Redesigning a nanobody against a Photobacterium resolvase

The target is a putative resolvase from Photobacterium, possibly just one domain of it. The nanobody's site spans helix, strand and loop, mixing charged side chains with hydrophobic patches.

Target sequence: MKIYIYARVSTKKQADRGLSIDAQVENAINMARMSHQREPDGVFIDMGVSGSVELAERPEGGQLFNIADDGDVIIAVKLDRLFRDTVDGLLTANELVLDRGVQIITGDFGELDIHSPMRKFLFTQALAMAEFERAKAVERTQDVKRKQSRSGAYCGGYVPIGKEVIEQDGKRMLVDDEDAEHMLQIMTDLRQIRGLSYRAIEHAMLEEHGYTVSYKTVERQLKARGIE

Starting nanobody: QVQLVESGGGLVQAGGSLRLSCAASGSISRAILMGWYRQAPGKERELVAAITLGGSTNYADSVKGRFTISRDNAKNTVYLQMNSLKPEDTAVYYCNFWVISEDGGRLTVDLYWGKGTPVTVSS

Here is the predicted structure of the unmutated complex.
Amino acid sequence: MKIYIYARVSTKKQADRGLSIDAQVENAINMARMSHQREPDGVFIDMGVSGSVELAERPEGGQLFNIADDGDVIIAVKLDRLFRDTVDGLLTANELVLDRGVQIITGDFGELDIHSPMRKFLFTQALAMAEFERAKAVERTQDVKRKQSRSGAYCGGYVPIGKEVIEQDGKRMLVDDEDAEHMLQIMTDLRQIRGLSYRAIEHAMLEEHGYTVSYKTVERQLKARGIE
Amino acid sequence: QVQLVESGGGLVQAGGSLRLSCAASGSISRAILMGWYRQAPGKERELVAAITLGGSTNYADSVKGRFTISRDNAKNTVYLQMNSLKPEDTAVYYCNFWVISEDGGRLTVDLYWGKGTPVTVSS
């Protein structure tokens, strides 16, 4: 029985800071220690790899996918580190868990047991919820969950797995790795294609794309990338 | 090249105390997790205590309330304060570090083990 850790971030800038990857690796190793009272046998890290890429097609994820065998354990902190979407999650879990006998454990779901109809239903719902939350964060603009008390402000300390810290108006904020890249691309398009001012971009990010970002952060990010 | 060196083991009477230390020799960039294991004769190695970079701790049930793990990040050193020692605590104690490093332009994660320090608790 081998125990493997998997971690993934969508931006290469995590290497400069290391906090998001360090936190994923740290938490997943601790999950192995708590569940199996031993050290994992290997750690697989994908940096600069989008969650939209299937596990088997990722540089390190593909290596893990190929070597995992009957009785082995794969640990990740969240479902969205391993699986692209609901369909990918079900197909990948069928192959690893049902066909090969691999055990998969995530921090947000626990052990993936898809042998029973009830457990398979719960897993399918967890995947769909993760996919919905990702899409909602990108597209919705009228979510009451964005009230100040629910803004996701970061006060320091441990960075949750799958999040990045960005600075906004002197405050640090937690965002998903994929969201950070997507926000930057949207801001770039709004500036370069639509010609919007930084304040207009702030407004459009919230109203059209559901992202809360200050115009000062927009200016800083775009100028850092040479976009006038 | 990275070697972990334990110290502070030895012989002690039941009810006594020992403090183990484990320090890295050589250059280490990021030690994210540190821990202590022990192995009694004829038994499997078992996790005793673990500590995260942020200071969160975990203990085996058999040592909770008696043992305290701590770390000094500036010195890349982990400690195990062992109080109220029992004959059942007799073992070789091993430290370990999980270290993130850059190798060939990519991140690697490596586990280093100490050579072990014997602890004997006599009744």

Numbering runs sequentially along each chain, without an antibody scheme. At the start, the binder's CDR1 lies along target D22, V25, E26 and I29, CDR2 meets target E26 and R33, and CDR3 and framework residues gather around target E39.

All structures and binding outcomes here are computed predictions, not measurements. Each variant is built on and compared with the baseline, the best design so far.

1. Q: What does V109I/L111S do? A: It gives a large predicted loss. Binder V109 originally rests against target V25 and V43, and binder L111 against target E39. The variant cannot be placed reliably. Isoleucine may crowd the first contact, or serine may be too short for the second.

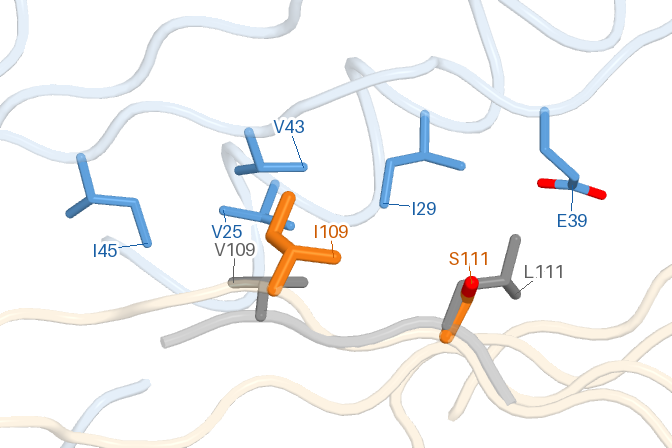
V109I/L111S near target V25, E39 and V43, with old side chains gray, new ones orange and target residues blue. Throughout, dashed lines are the polar contacts of just the one model drawn; the description keeps to bonds found in a majority of the models.

2. Q: How does R30D/I32P/G54R fare? A: It ranks far lower, with no dependable pose. Binder R30 forms a salt bridge with target D22, which aspartate would probably repel. Proline may also distort the loop where binder I32 meets target D22 and V25. Binder G54 has no steady contact to lose.

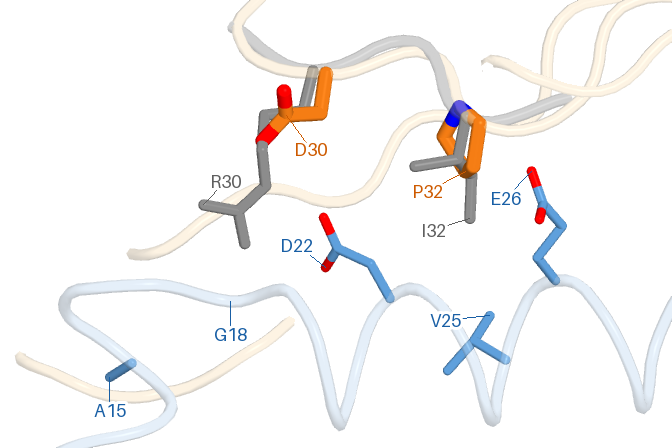
R30D and I32P near target D22, V25 and E26.

3. Q: What about R30F/I32R/M34Y? A: This is predicted to be very harmful, and its placement is uncertain. Phenylalanine cannot keep the salt bridge to target D22, and arginine brings charge toward hydrophobic target V25. Tyrosine adds bulk where binder M34 only grazes target R33. Any of these could contribute.

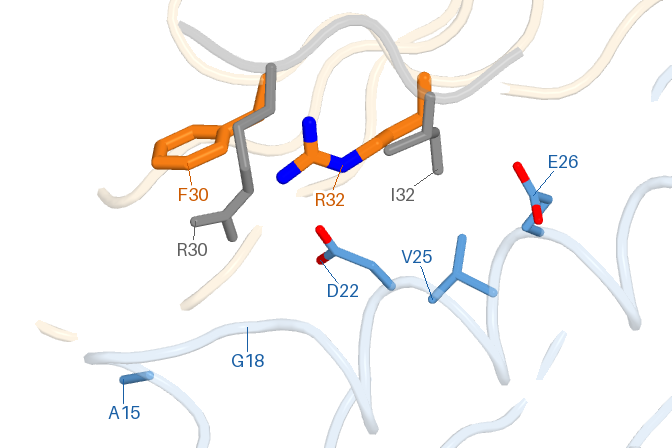
R30F and I32R beside target D22, V25 and E26.

4. Q: What follows from I32M/I100N/L111F? A: Predicted affinity decreases sharply, and no clear binding mode emerges. In the baseline, both isoleucines touch target D22 and the leucine touches target E39. Changing their shape or polarity may spoil the fit against these acidic residues' carbon atoms.

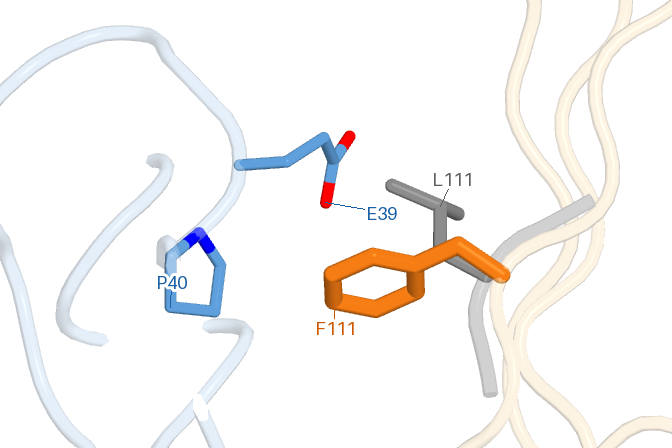
L111F beside target E39 and P40.

5. Q: How does L33R/G54K compare? A: It ranks higher and becomes the baseline. Binder R33 keeps leucine's contact with target I29 but not E26, while binder K54 finds no steady partner. Elsewhere, binder R30 and L107 gain packing against target D22 and I21, respectively. Binder Y37 loses its hydrogen bond to the target E39 backbone, and binder A50 and W98 lose touch with target R33 and V43. These mixed changes do not clearly explain the gain.

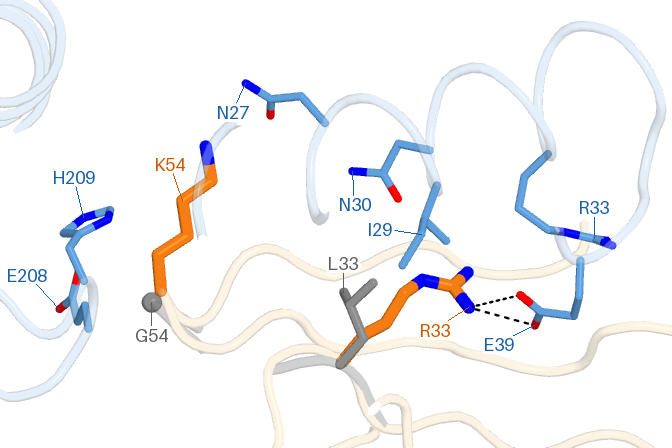
L33R/G54K with target I29, N30, R33 and E208.

6. Q: What happens with L53N/S56T/W98N? A: A large loss is predicted, without a reliable pose. Binder W98 lies against target I29, E39 and P40 and hydrogen bonds to E39, a surface too broad for asparagine to cover. That is the likeliest cause, since binder L53 and S56 make little or no contact.

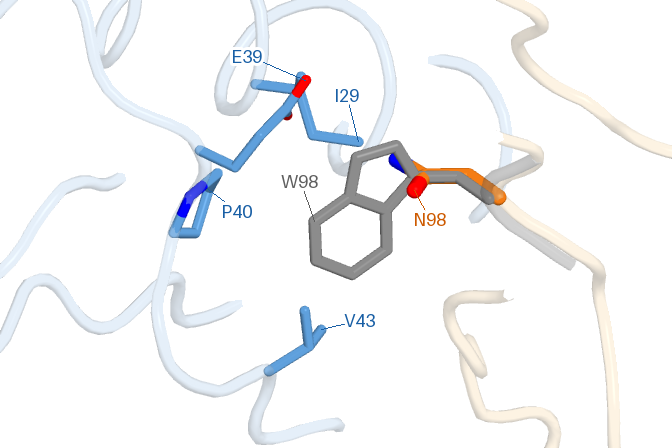
W98N among target I29, E39, P40 and V43.

7. Q: Where does R30F/L111Y rank? A: Far lower, with its position on the target unresolved. Phenylalanine removes the charge that pairs with target D22, and tyrosine puts a larger ring where leucine meets target E39. Either could be responsible.

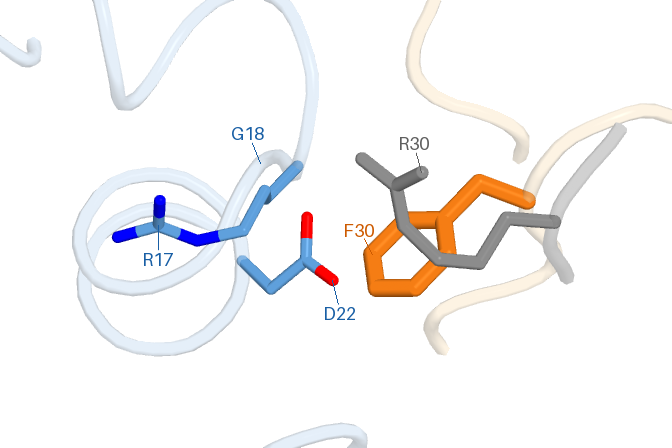
R30F near target R17, G18 and D22.

8. Q: What is the effect of I32M/T52K/K54Y? A: Predicted affinity decreases greatly. Baseline I32 touches target D22, V25 and E26, binder T52 also touches E26, and binder K54 has no regular partner. Long, flexible replacements may fit this helix less well than compact, branched residues, but there is no trustworthy pose to check.

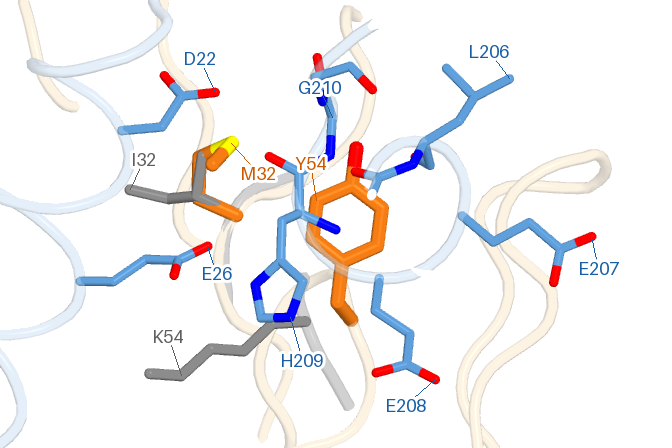
I32M and K54Y with target D22, E26 and E208.

9. Q: And T52V/E102R/V109I? A: The set is predicted to be very harmful and yields no settled pose. Valine removes a hydroxyl beside target E26, isoleucine adds bulk against target V43, and arginine reverses a charge that has no steady contact. V109I also appears in variant 1, which suggests limited room without proving it.

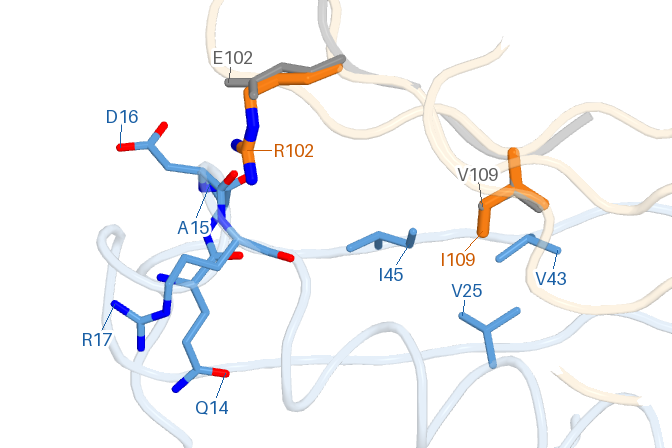
E102R and V109I with target D16, R17, V25 and V43.

10. Q: What comes of I32E/R33V/K54H? A: It ranks far lower and cannot be positioned with confidence. Glutamate would sit near acidic target D22 and E26, so repulsion is plausible. Valine also shortens the side chain touching target I29, while histidine replaces a lysine with no lasting contact.

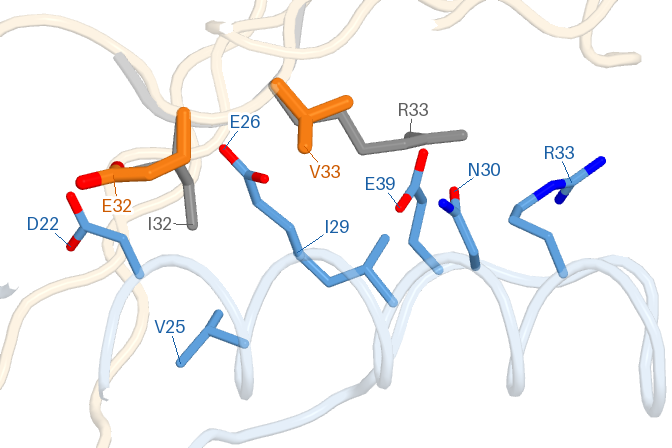
I32E and R33V near target D22, E26 and I29.

11. Q: What does R33S/S56T/I100L do? A: It brings a large predicted gain and becomes the baseline. Binder position 33 trades packing against target I29 for a hydrogen bond to target R33. A small, neutral hydroxyl may suit that arginine better than another positive charge does. Binder A50 regains contact with target R33, and binder Y37 touches target R38 and recovers its bond to the E39 backbone, although binder I32 and W98 shed some packing. Binder T56 has no steady contact, and L100 only brushes target D22 and I45. No single replacement can be credited.

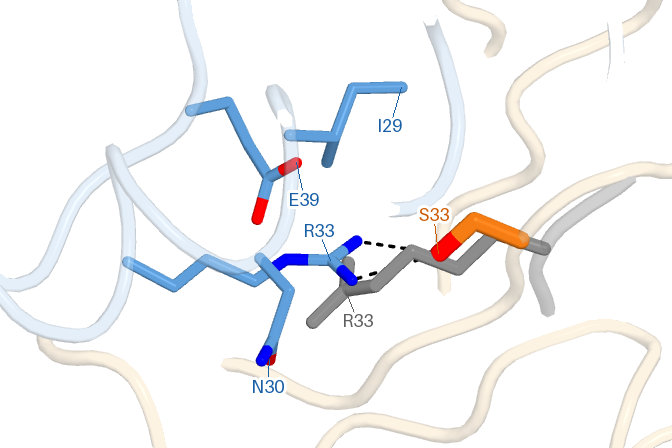
Binder R33S near target I29, N30, R33 and E39.

12. Q: How does A31I/L53N/K54G fare? A: It is predicted to be helpful and is carried forward. Binder I31, like the alanine before it, has no steady partner. Positions 53 and 54 hydrogen bond to target E26 through their backbones both before and after. The benefit may be indirect, since binder R30 gains a hydrogen bond to target Q14 and binder I32 again contacts target D22 and E26.

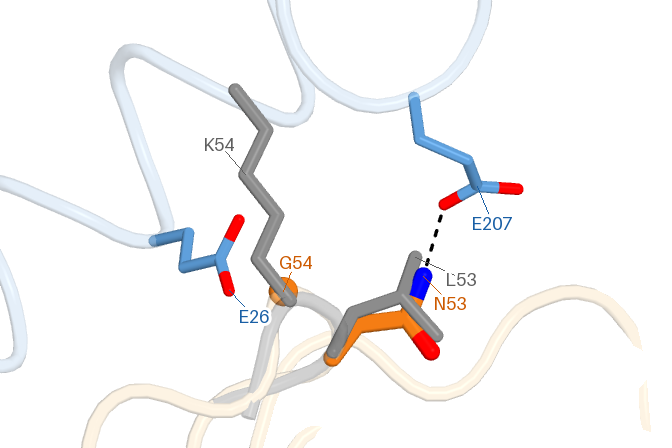
L53N and K54G near target E26 and E207.

13. Q: What about R30S/L107R/L111F? A: Predicted affinity decreases. Binder S30 only skims target D22, giving up arginine's salt bridge and its bond to target Q14. Binder R107 makes its own bridge to D22 and keeps target I45 and M47, but loses Q14 and I21. Binder F111 still meets target E39. The new bridge apparently does not make up for the losses, which include binder N53's backbone bond to target E26.

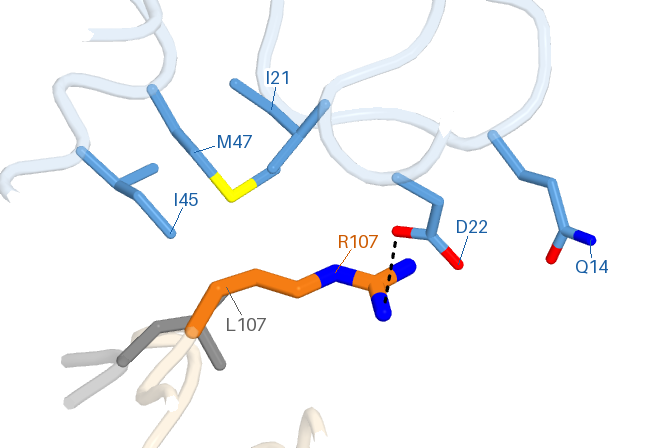
L107R among target Q14, I21, D22, I45 and M47.

14. Q: How does S33W/A50E/L107W compare? A: It ranks far lower, with no credible pose. One tryptophan removes the hydroxyl that bonds to target R33, and the other may overfill leucine's place among target Q14, I21, I45 and M47. Glutamate could in principle pair with target R33, but may not fit where alanine does.

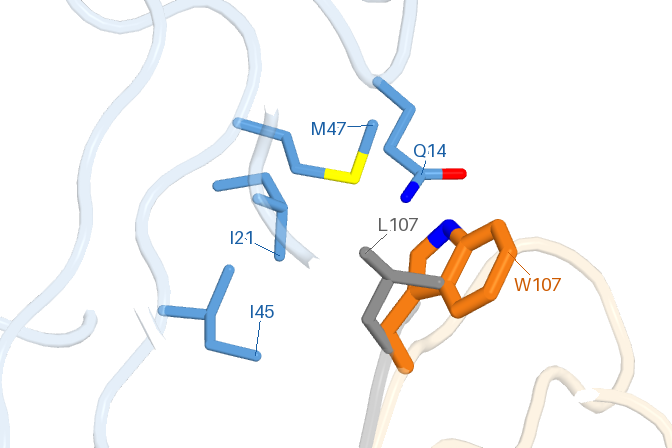
L107W among target Q14, I21, I45 and M47.

15. Q: What happens with S33L/N53S/W98Y? A: The result is a predicted loss. Binder L33 touches target I29 and R33 but cannot make serine's hydrogen bond. Binder Y98 keeps target I29 and the bond to E39, yet misses P40 and V43. Binder Y37 and A50 also lose contacts. Together these changes seem to outweigh the extra hydrogen bond from binder S53 to target E26.

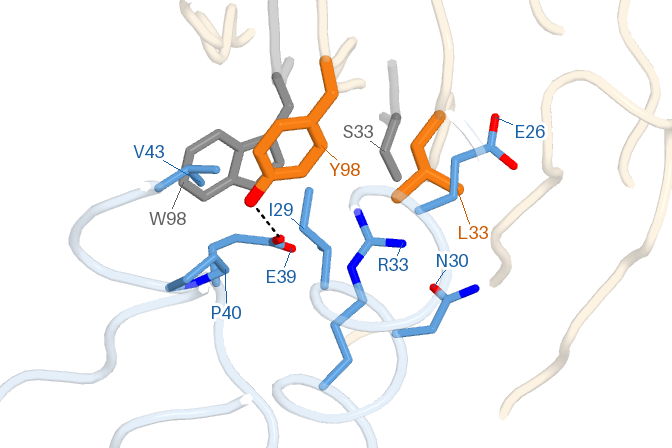
S33L and W98Y near target I29, R33, E39, P40 and V43.

The best design overall is variant 12, which differs from the start by A31I/L33S/L53N/S56T/I100L. It ranks far higher than the starting nanobody, and its interface is predicted with confidence.

Final nanobody: QVQLVESGGGLVQAGGSLRLSCAASGSISRIISMGWYRQAPGKERELVAAITNGGTTNYADSVKGRFTISRDNAKNTVYLQMNSLKPEDTAVYYCNFWVLSEDGGRLTVDLYWGKGTPVTVSS

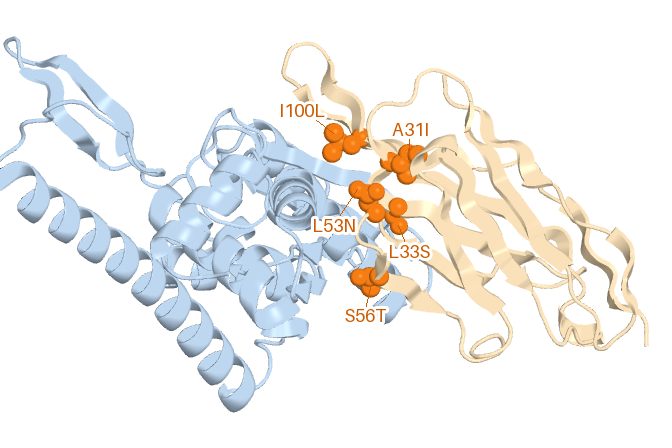
The final complex, with the target pale blue, the binder pale orange and side chains that differ from the start as orange spheres.

So what does this target want? Along its helix, the predictions favor arginine at binder position 30 to pair with target D22, isoleucine at 32 against target V25 and its acidic neighbors, and a small, polar serine at 33 facing target R33. Binder T52 and the backbone at 53 and 54 supply hydrogen bonds to target E26.

In CDR3, they favor a broad tryptophan at 98 that covers target I29, P40 and V43 while bonding to E39, along with modest aliphatic side chains at 107, 109 and 111. Binder Y37 and W113 complete the contacts around target E39, while binder L47 and A50 rest against target R33.

The predictions disfavor designs that put acidic residues near target D22 and E26, give up binder R30, shrink W98, or enlarge A50, L107 or V109. Because every variant combines replacements, each of these preferences remains an inference.